User: What is the target, and where does the binder sit?

Advisor: It is a bacteriocin immunity protein from Lactobacillus. The binder, a nanobody, covers a largely helical surface with both hydrophobic and polar side chains.

User: Here are the sequences, numbered sequentially rather than by an antibody scheme.

Target: METSSSEKLRQDIFNYLLRNENRDFEKDYQAIINTILIAVNAEDLYSMTNREVHYARLVFNKIMETRALVDGGKDE

Starting binder: QVQLQESGGGLVQAGGSLRLSCAASGSLSSFAHVGWYRQAPGKLRELVAAIISPDYPAYADSVKGRFTISRDNAKNTVYLQMNSLKAEDTAVYYCNAQLEIGRIFLYYWGQGTQVTVSS

Co-folded model of the target and the binder:
Amino acid sequence: METSSSEKLRQDIFNYLLRNENRDFEKDYQAIINTILIAVNAEDLYSMTNREVHYARLVFNKIMETRALVDGGKDE
Amino acid sequence: QVQLQESGGGLVQAGGSLRLSCAASGSLSSFAHVGWYRQAPGKLRELVAAIISPDYPAYADSVKGRFTISRDNAKNTVYLQMNSLKAEDTAVYYCNAQLEIGRIFLYYWGQGTQVTVSS
Repeated sequence: METSSSEKLRQDIFNYLLRNENRDFEKDYQAIINTILIAVNAEDLYSMTNREVHYARLVFNKIMETRALVDGGKDE
Repeated sequence: QVQLQESGGGLVQAGGSLRLSCAASGSLSSFAHVGWYRQAPGKLRELVAAIISPDYPAYADSVKGRFTISRDNAKNTVYLQMNSLKAEDTAVYYCNAQLEIGRIFLYYWGQGTQVTVSS
């Protein structure tokens, strides 16, 4: 059975946090998920349409891009 | 309320193997993810491995290729097979499960099991 676009998004977020610095894995995971849900006005990750998942991924991409810019600053 | 109980920790020589178990009092298939954290003295707790629902395993880079996470849904048990153990793997290992109800996140933790790797 093919992995849904929502499942892939959850996996990508989880793996991103595994590979990158975080202050508290579970709190950061929760914060990213809820930010995405607010941005696309969805109740949960499981009920999103494919269109909503598309926009959810754009939000996640922006979070990753912003973190990379911040981490590329000084205090590394 | 879900309860998680770890077992299988102990003392082992470097290069050896251990298998940790985490028995849950409820269905594991209902969680968004289940997995293992570890904490060594004086260090922050870190995620080691998890199964992301429905069946996707993820691993920290430090254990990839050496540790394998699996579960048996019929027994509501998650396993961590730890091979090629190193001194830096010494830590208390905690089972963890996370349930998502809409935007509400619920977290469940076991009591921890000590793993000590000696040279």

What kind of evidence is there?

Advisor: Every structure and every shift in binding is computed, and none is measured. Each design alters the binder and is compared with the incumbent, the best so far.

User: What do R103T and F105Y do together in CDR3?

Advisor: R103 hydrogen-bonds to target N34 and the A42 backbone and packs against L37; F105 rests on target Y29, Q30 and I33. The pair ranks lower. The pose shifts, with Y105 reaching target L45 and T103 only grazing E43. Losing arginine's reach may matter, but neither change is isolated.

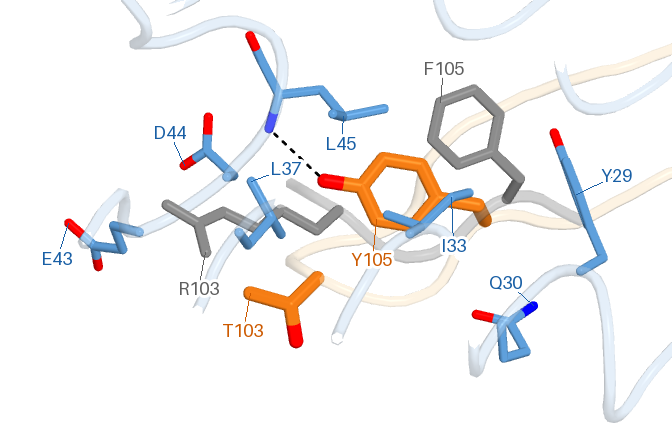
R103T and F105Y near target Y29, I33, L37 and L45, with the old binder overlaid on the new pose, old side chains gray, new ones orange and target residues blue. These views use one predicted model apiece and draw its polar contacts as dashes; the discussion ignores those that don't recur across predictions.

User: And Y56H with Y107I?

Advisor: Y56, in CDR2, packs on target Q11 and hydrogen-bonds to N15, while CDR3's Y107 bonds to target Q30 and the E26 backbone. The predicted loss is large. No reliable pose emerges, so contacts cannot explain it.

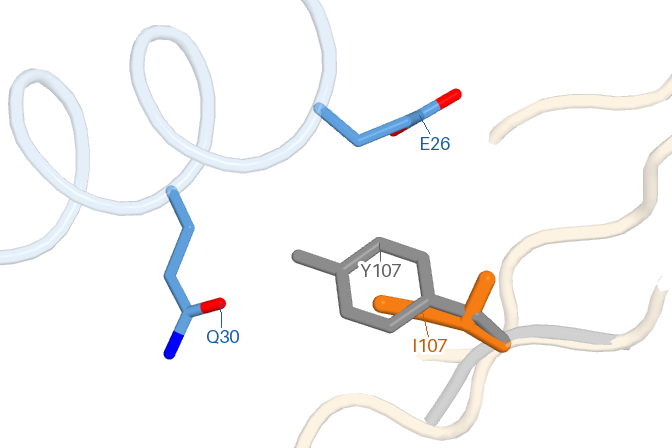
Y107I overlaid on the earlier pose, beside target E26 and Q30.

User: What about reversing a CDR3 charge with E100K?

Advisor: E100 only brushes target Y29, L45 and Y46. The change is expected to reduce affinity. Lysine lies loosely near target I33, L37, E43 and D44, although binder Q98 gains a bond to target E26. These hydrophobic neighbors may suit neither charge.

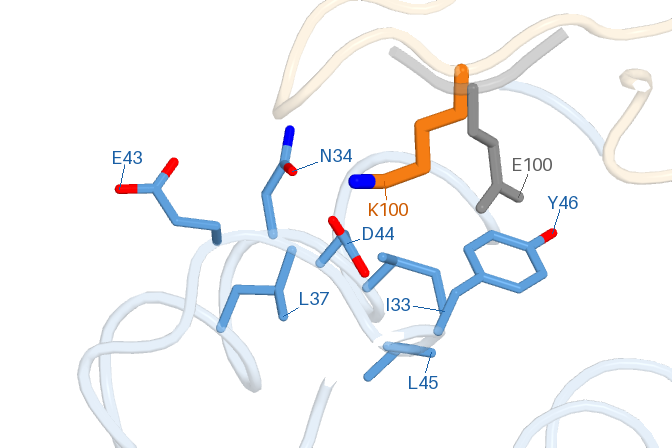
E100K with target I33, L37, E43, D44 and Y46.

User: How do I52D and R103L fare?

Advisor: CDR2's I52 packs against target F14, and R103 holds target N34, L37 and A42. This design ranks far lower, with no dependable pose. A carboxylate against an aromatic face is plausibly costly, though either change could be responsible.

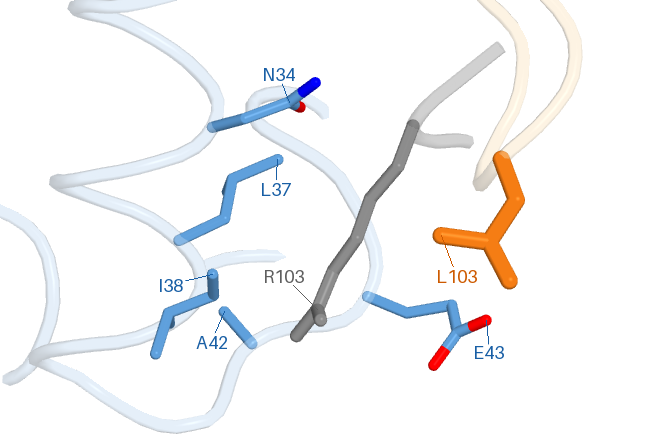
R103L overlaid on the earlier pose, near target N34, L37 and A42.

User: And I52F alone?

Advisor: It replaces the isoleucine lying on target F14 with a ring. The predicted effect is strongly negative, and the pose is uncertain. Hydrophobicity alone seems insufficient here; shape probably matters too.

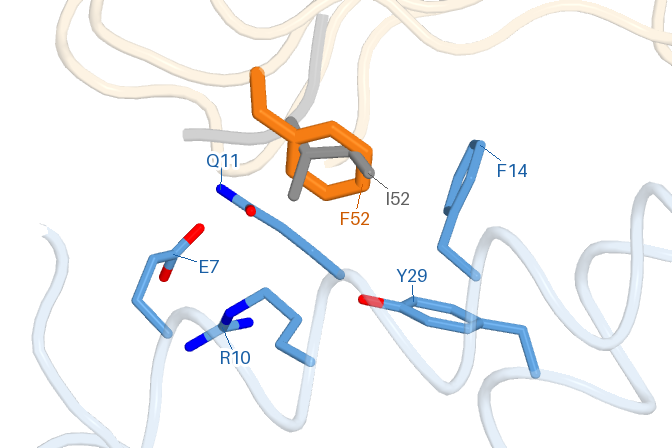
I52F among target R10, Q11, F14 and Y29.

User: What happens with P54L and F105Y?

Advisor: P54, in CDR2, leans on target E7, and F105 on target Y29, Q30 and I33. Together the changes are predicted to be damaging. Leucine finds no lasting contact, tyrosine trades target Y29 for N34, and binder S53 bonds to target E7 instead of R10. Both loops may be slightly displaced.

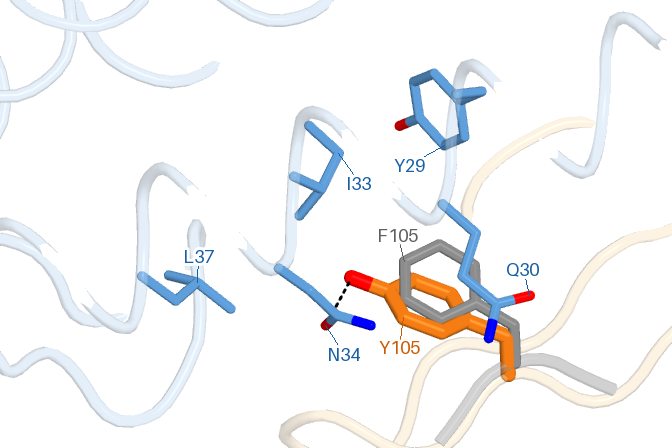
F105Y with target Y29, Q30, I33 and N34.

User: What about Y107T?

Advisor: Y107 packs on target E26 and bonds to its backbone and to Q30. Threonine is predicted to be tolerated, ranking about level, and the incumbent stays. The Q30 bond survives, though binder F105 leaves target Y29. The ring therefore looks dispensable.

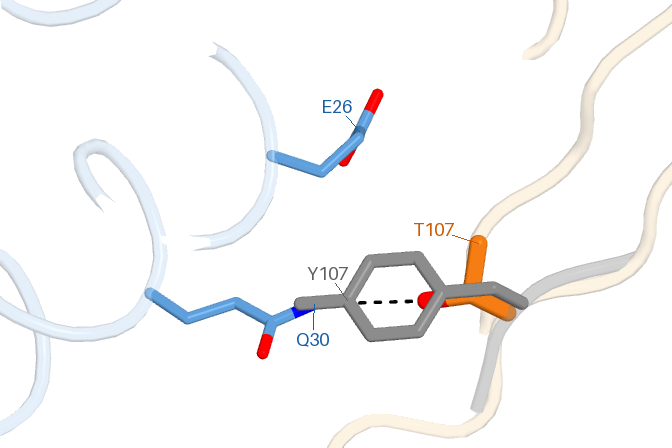
Y107T beside target E26 and Q30.

User: And Y56S with A58Y, both in CDR2?

Advisor: Y56 contacts target Q11 and N15, and A58 sits against target F14. Affinity is expected to fall sharply. No convincing pose remains; tyrosine may crowd F14, or serine may leave Q11 uncovered.

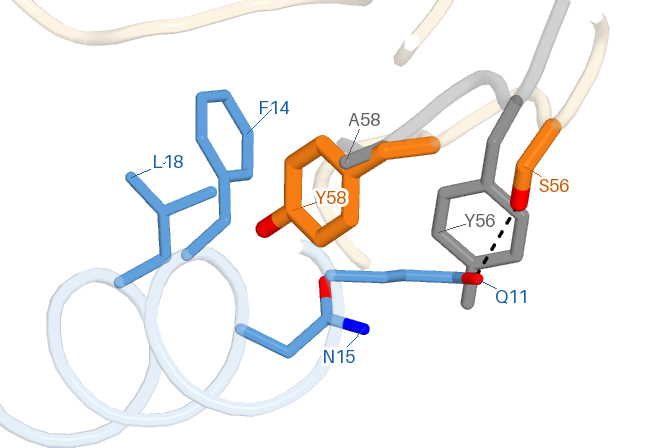
Y56S and A58Y near target Q11, F14, N15 and L18.

User: What does P54G do?

Advisor: It removes the ring that rests on target E7. The result is a predicted loss. Glycine hardly reaches E7, and binder S53 loses its backbone bond to target R10, which pairs with binder E100 instead. Proline probably supplies both packing and loop stiffness.

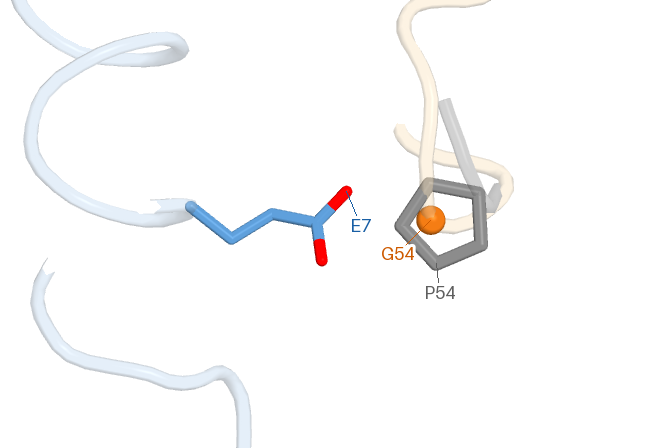
P54G next to target E7.

User: How about Y56M with E100M?

Advisor: Y56 engages target Q11 and N15, while E100 skims target Y29, L45 and Y46. The pair is expected to enhance affinity and becomes the incumbent. M56 keeps the Q11 packing without the N15 bond, M100 nestles against target R10, I33, L45 and Y46, and binder S53's backbone now bonds to target Q11. A flexible, uncharged chain filling that patch is a plausible cause, but the credit cannot be divided.

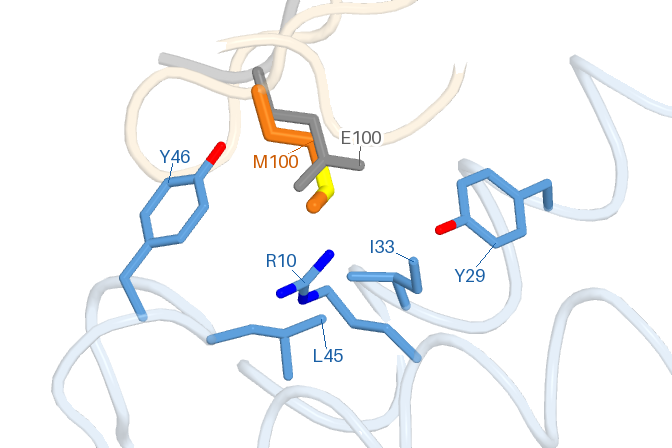
E100M among target R10, Y29, I33, L45 and Y46.

User: On that background, what about P54G with A58Y?

Advisor: P54 now touches target T3 and E7, and A58 still meets target F14. The design ranks much lower and has no trustworthy pose. Both designs containing A58Y behave this way, hinting at limited room, although it never appears alone.

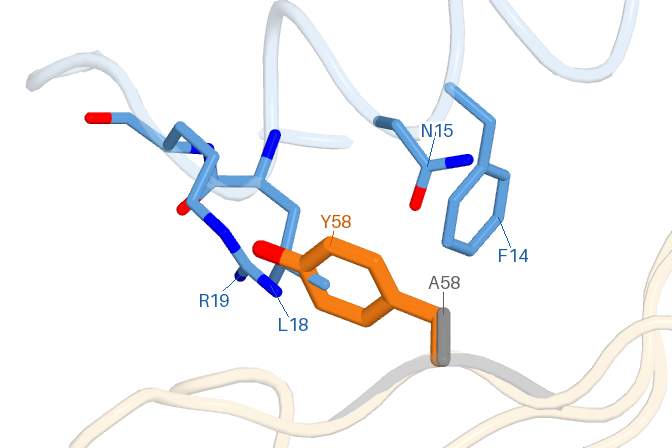
A58Y overlaid on the earlier pose, near target F14, N15 and L18.

User: And H33K in CDR1?

Advisor: Binder H33 packs on target F14 and Y29 and hydrogen-bonds to E26. Lysine is predicted to be very damaging. It forms a salt bridge with E26 but gives up Y29, and binder A50 loses target F14. The charge pair apparently cannot replace a ring fitted between aromatics.

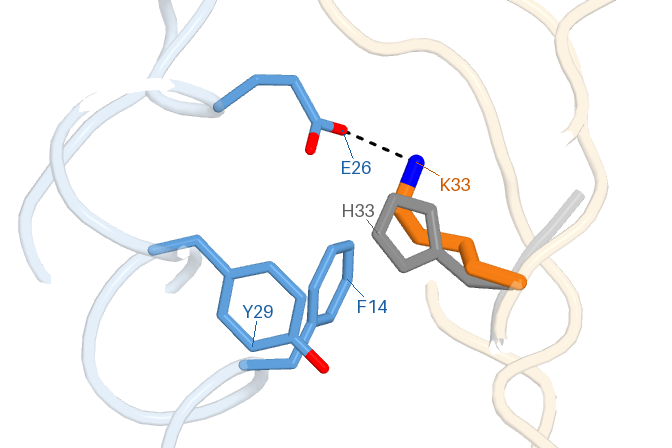
H33K with target F14, E26 and Y29.

User: What does S53D do in CDR2?

Advisor: S53 hydrogen-bonds to target R10 and, through its backbone, to Q11. The predicted effect is negative. Aspartate makes a salt bridge with R10, but binder M100 stops packing on that arginine, which may outweigh the new bond.

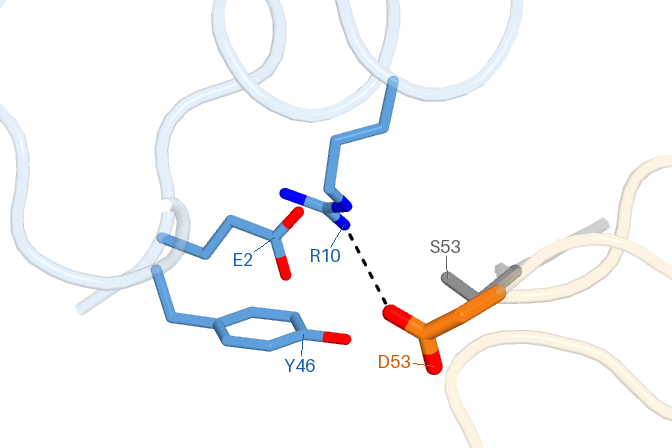
S53D near target E2, R10 and Y46.

User: What about M100I with Y107H?

Advisor: M100 contacts target R10, I33, L45 and Y46; Y107 bonds to target E26 and Q30. This brings a large predicted loss. Isoleucine only grazes I33 and Y46, and histidine packs on E26 without either bond. Isoleucine may be too short, though histidine could also contribute.

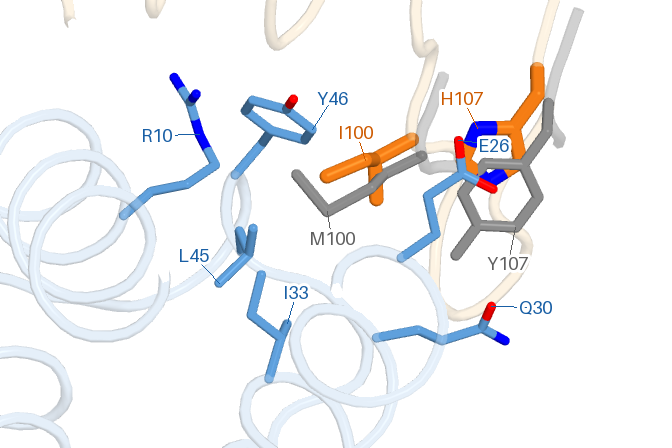
M100I and Y107H with target R10, E26, Q30, I33, L45 and Y46.

User: And Q98L in CDR3?

Advisor: Q98 makes only glancing contact with target E26 and Y29. Leucine is predicted to be advantageous and joins the incumbent. It packs on Y29, although binder R103 slips off target L37. A nonpolar side chain probably suits that ring better than an amide does.

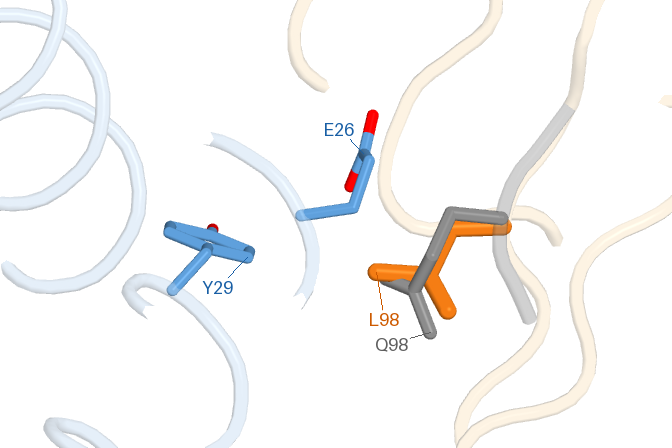
Q98L beside target E26 and Y29.

User: What about S53V?

Advisor: The serine bonds to target R10 and Q11. Valine is expected to reduce affinity greatly. It loses both bonds and scarcely touches Q11, though binder R103 regains target L37. As with aspartate, the result suggests that a small, neutral hydroxyl fits best.

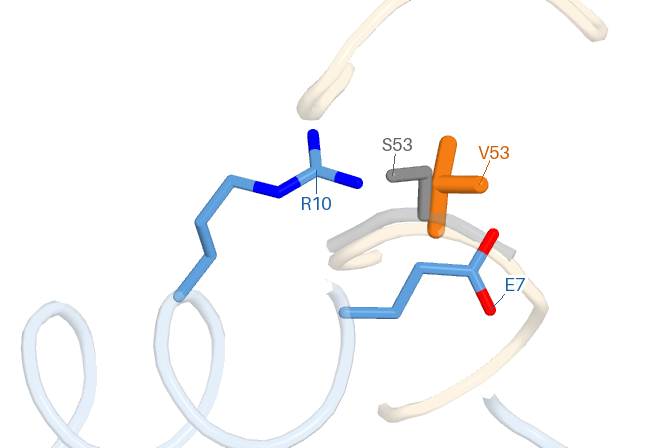
S53V near target E7 and R10.

User: Which design is best overall?

Advisor: The one carrying Y56M, Q98L and E100M. It ranks far above the start, and its predicted interface is moderately confident.

Its sequence: QVQLQESGGGLVQAGGSLRLSCAASGSLSSFAHVGWYRQAPGKLRELVAAIISPDMPAYADSVKGRFTISRDNAKNTVYLQMNSLKAEDTAVYYCNALLMIGRIFLYYWGQGTQVTVSS

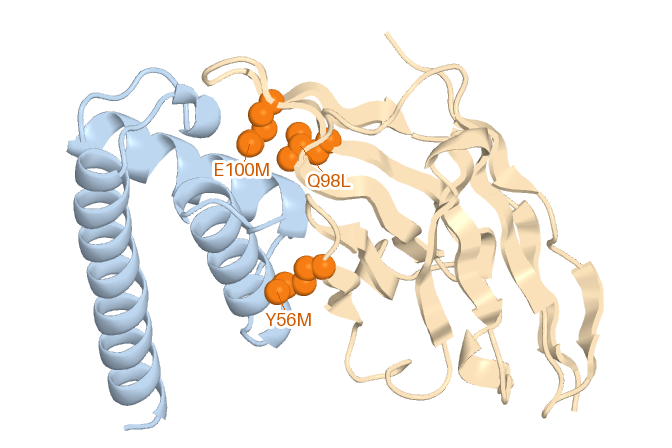
The final complex, target pale blue and binder pale orange, with Y56M, Q98L and E100M as orange spheres.

User: So what does this target want from a binder?

Advisor: The predictions favor close packing around its aromatics. Target F14 is covered by binder H33, L47, A50, I52 and A58, and target Y29 by binder H33, L98 and F105. The patch of target I33, L45 and Y46 appears to suit a long, flexible, nonpolar residue such as binder M100.

At the polar edges, they favor keeping binder S53 for target R10 and Q11, P54 for target E7 and, less certainly, R103 for target N34 and A42. Binder position 56 accepts methionine, at least alongside M100, and 107 accepts threonine.

They argue against phenylalanine at binder position 52, glycine at 54, valine at 53, lysine at 100, probably bulk at 58, and salt bridges at 33 or 53 that come at the expense of packing.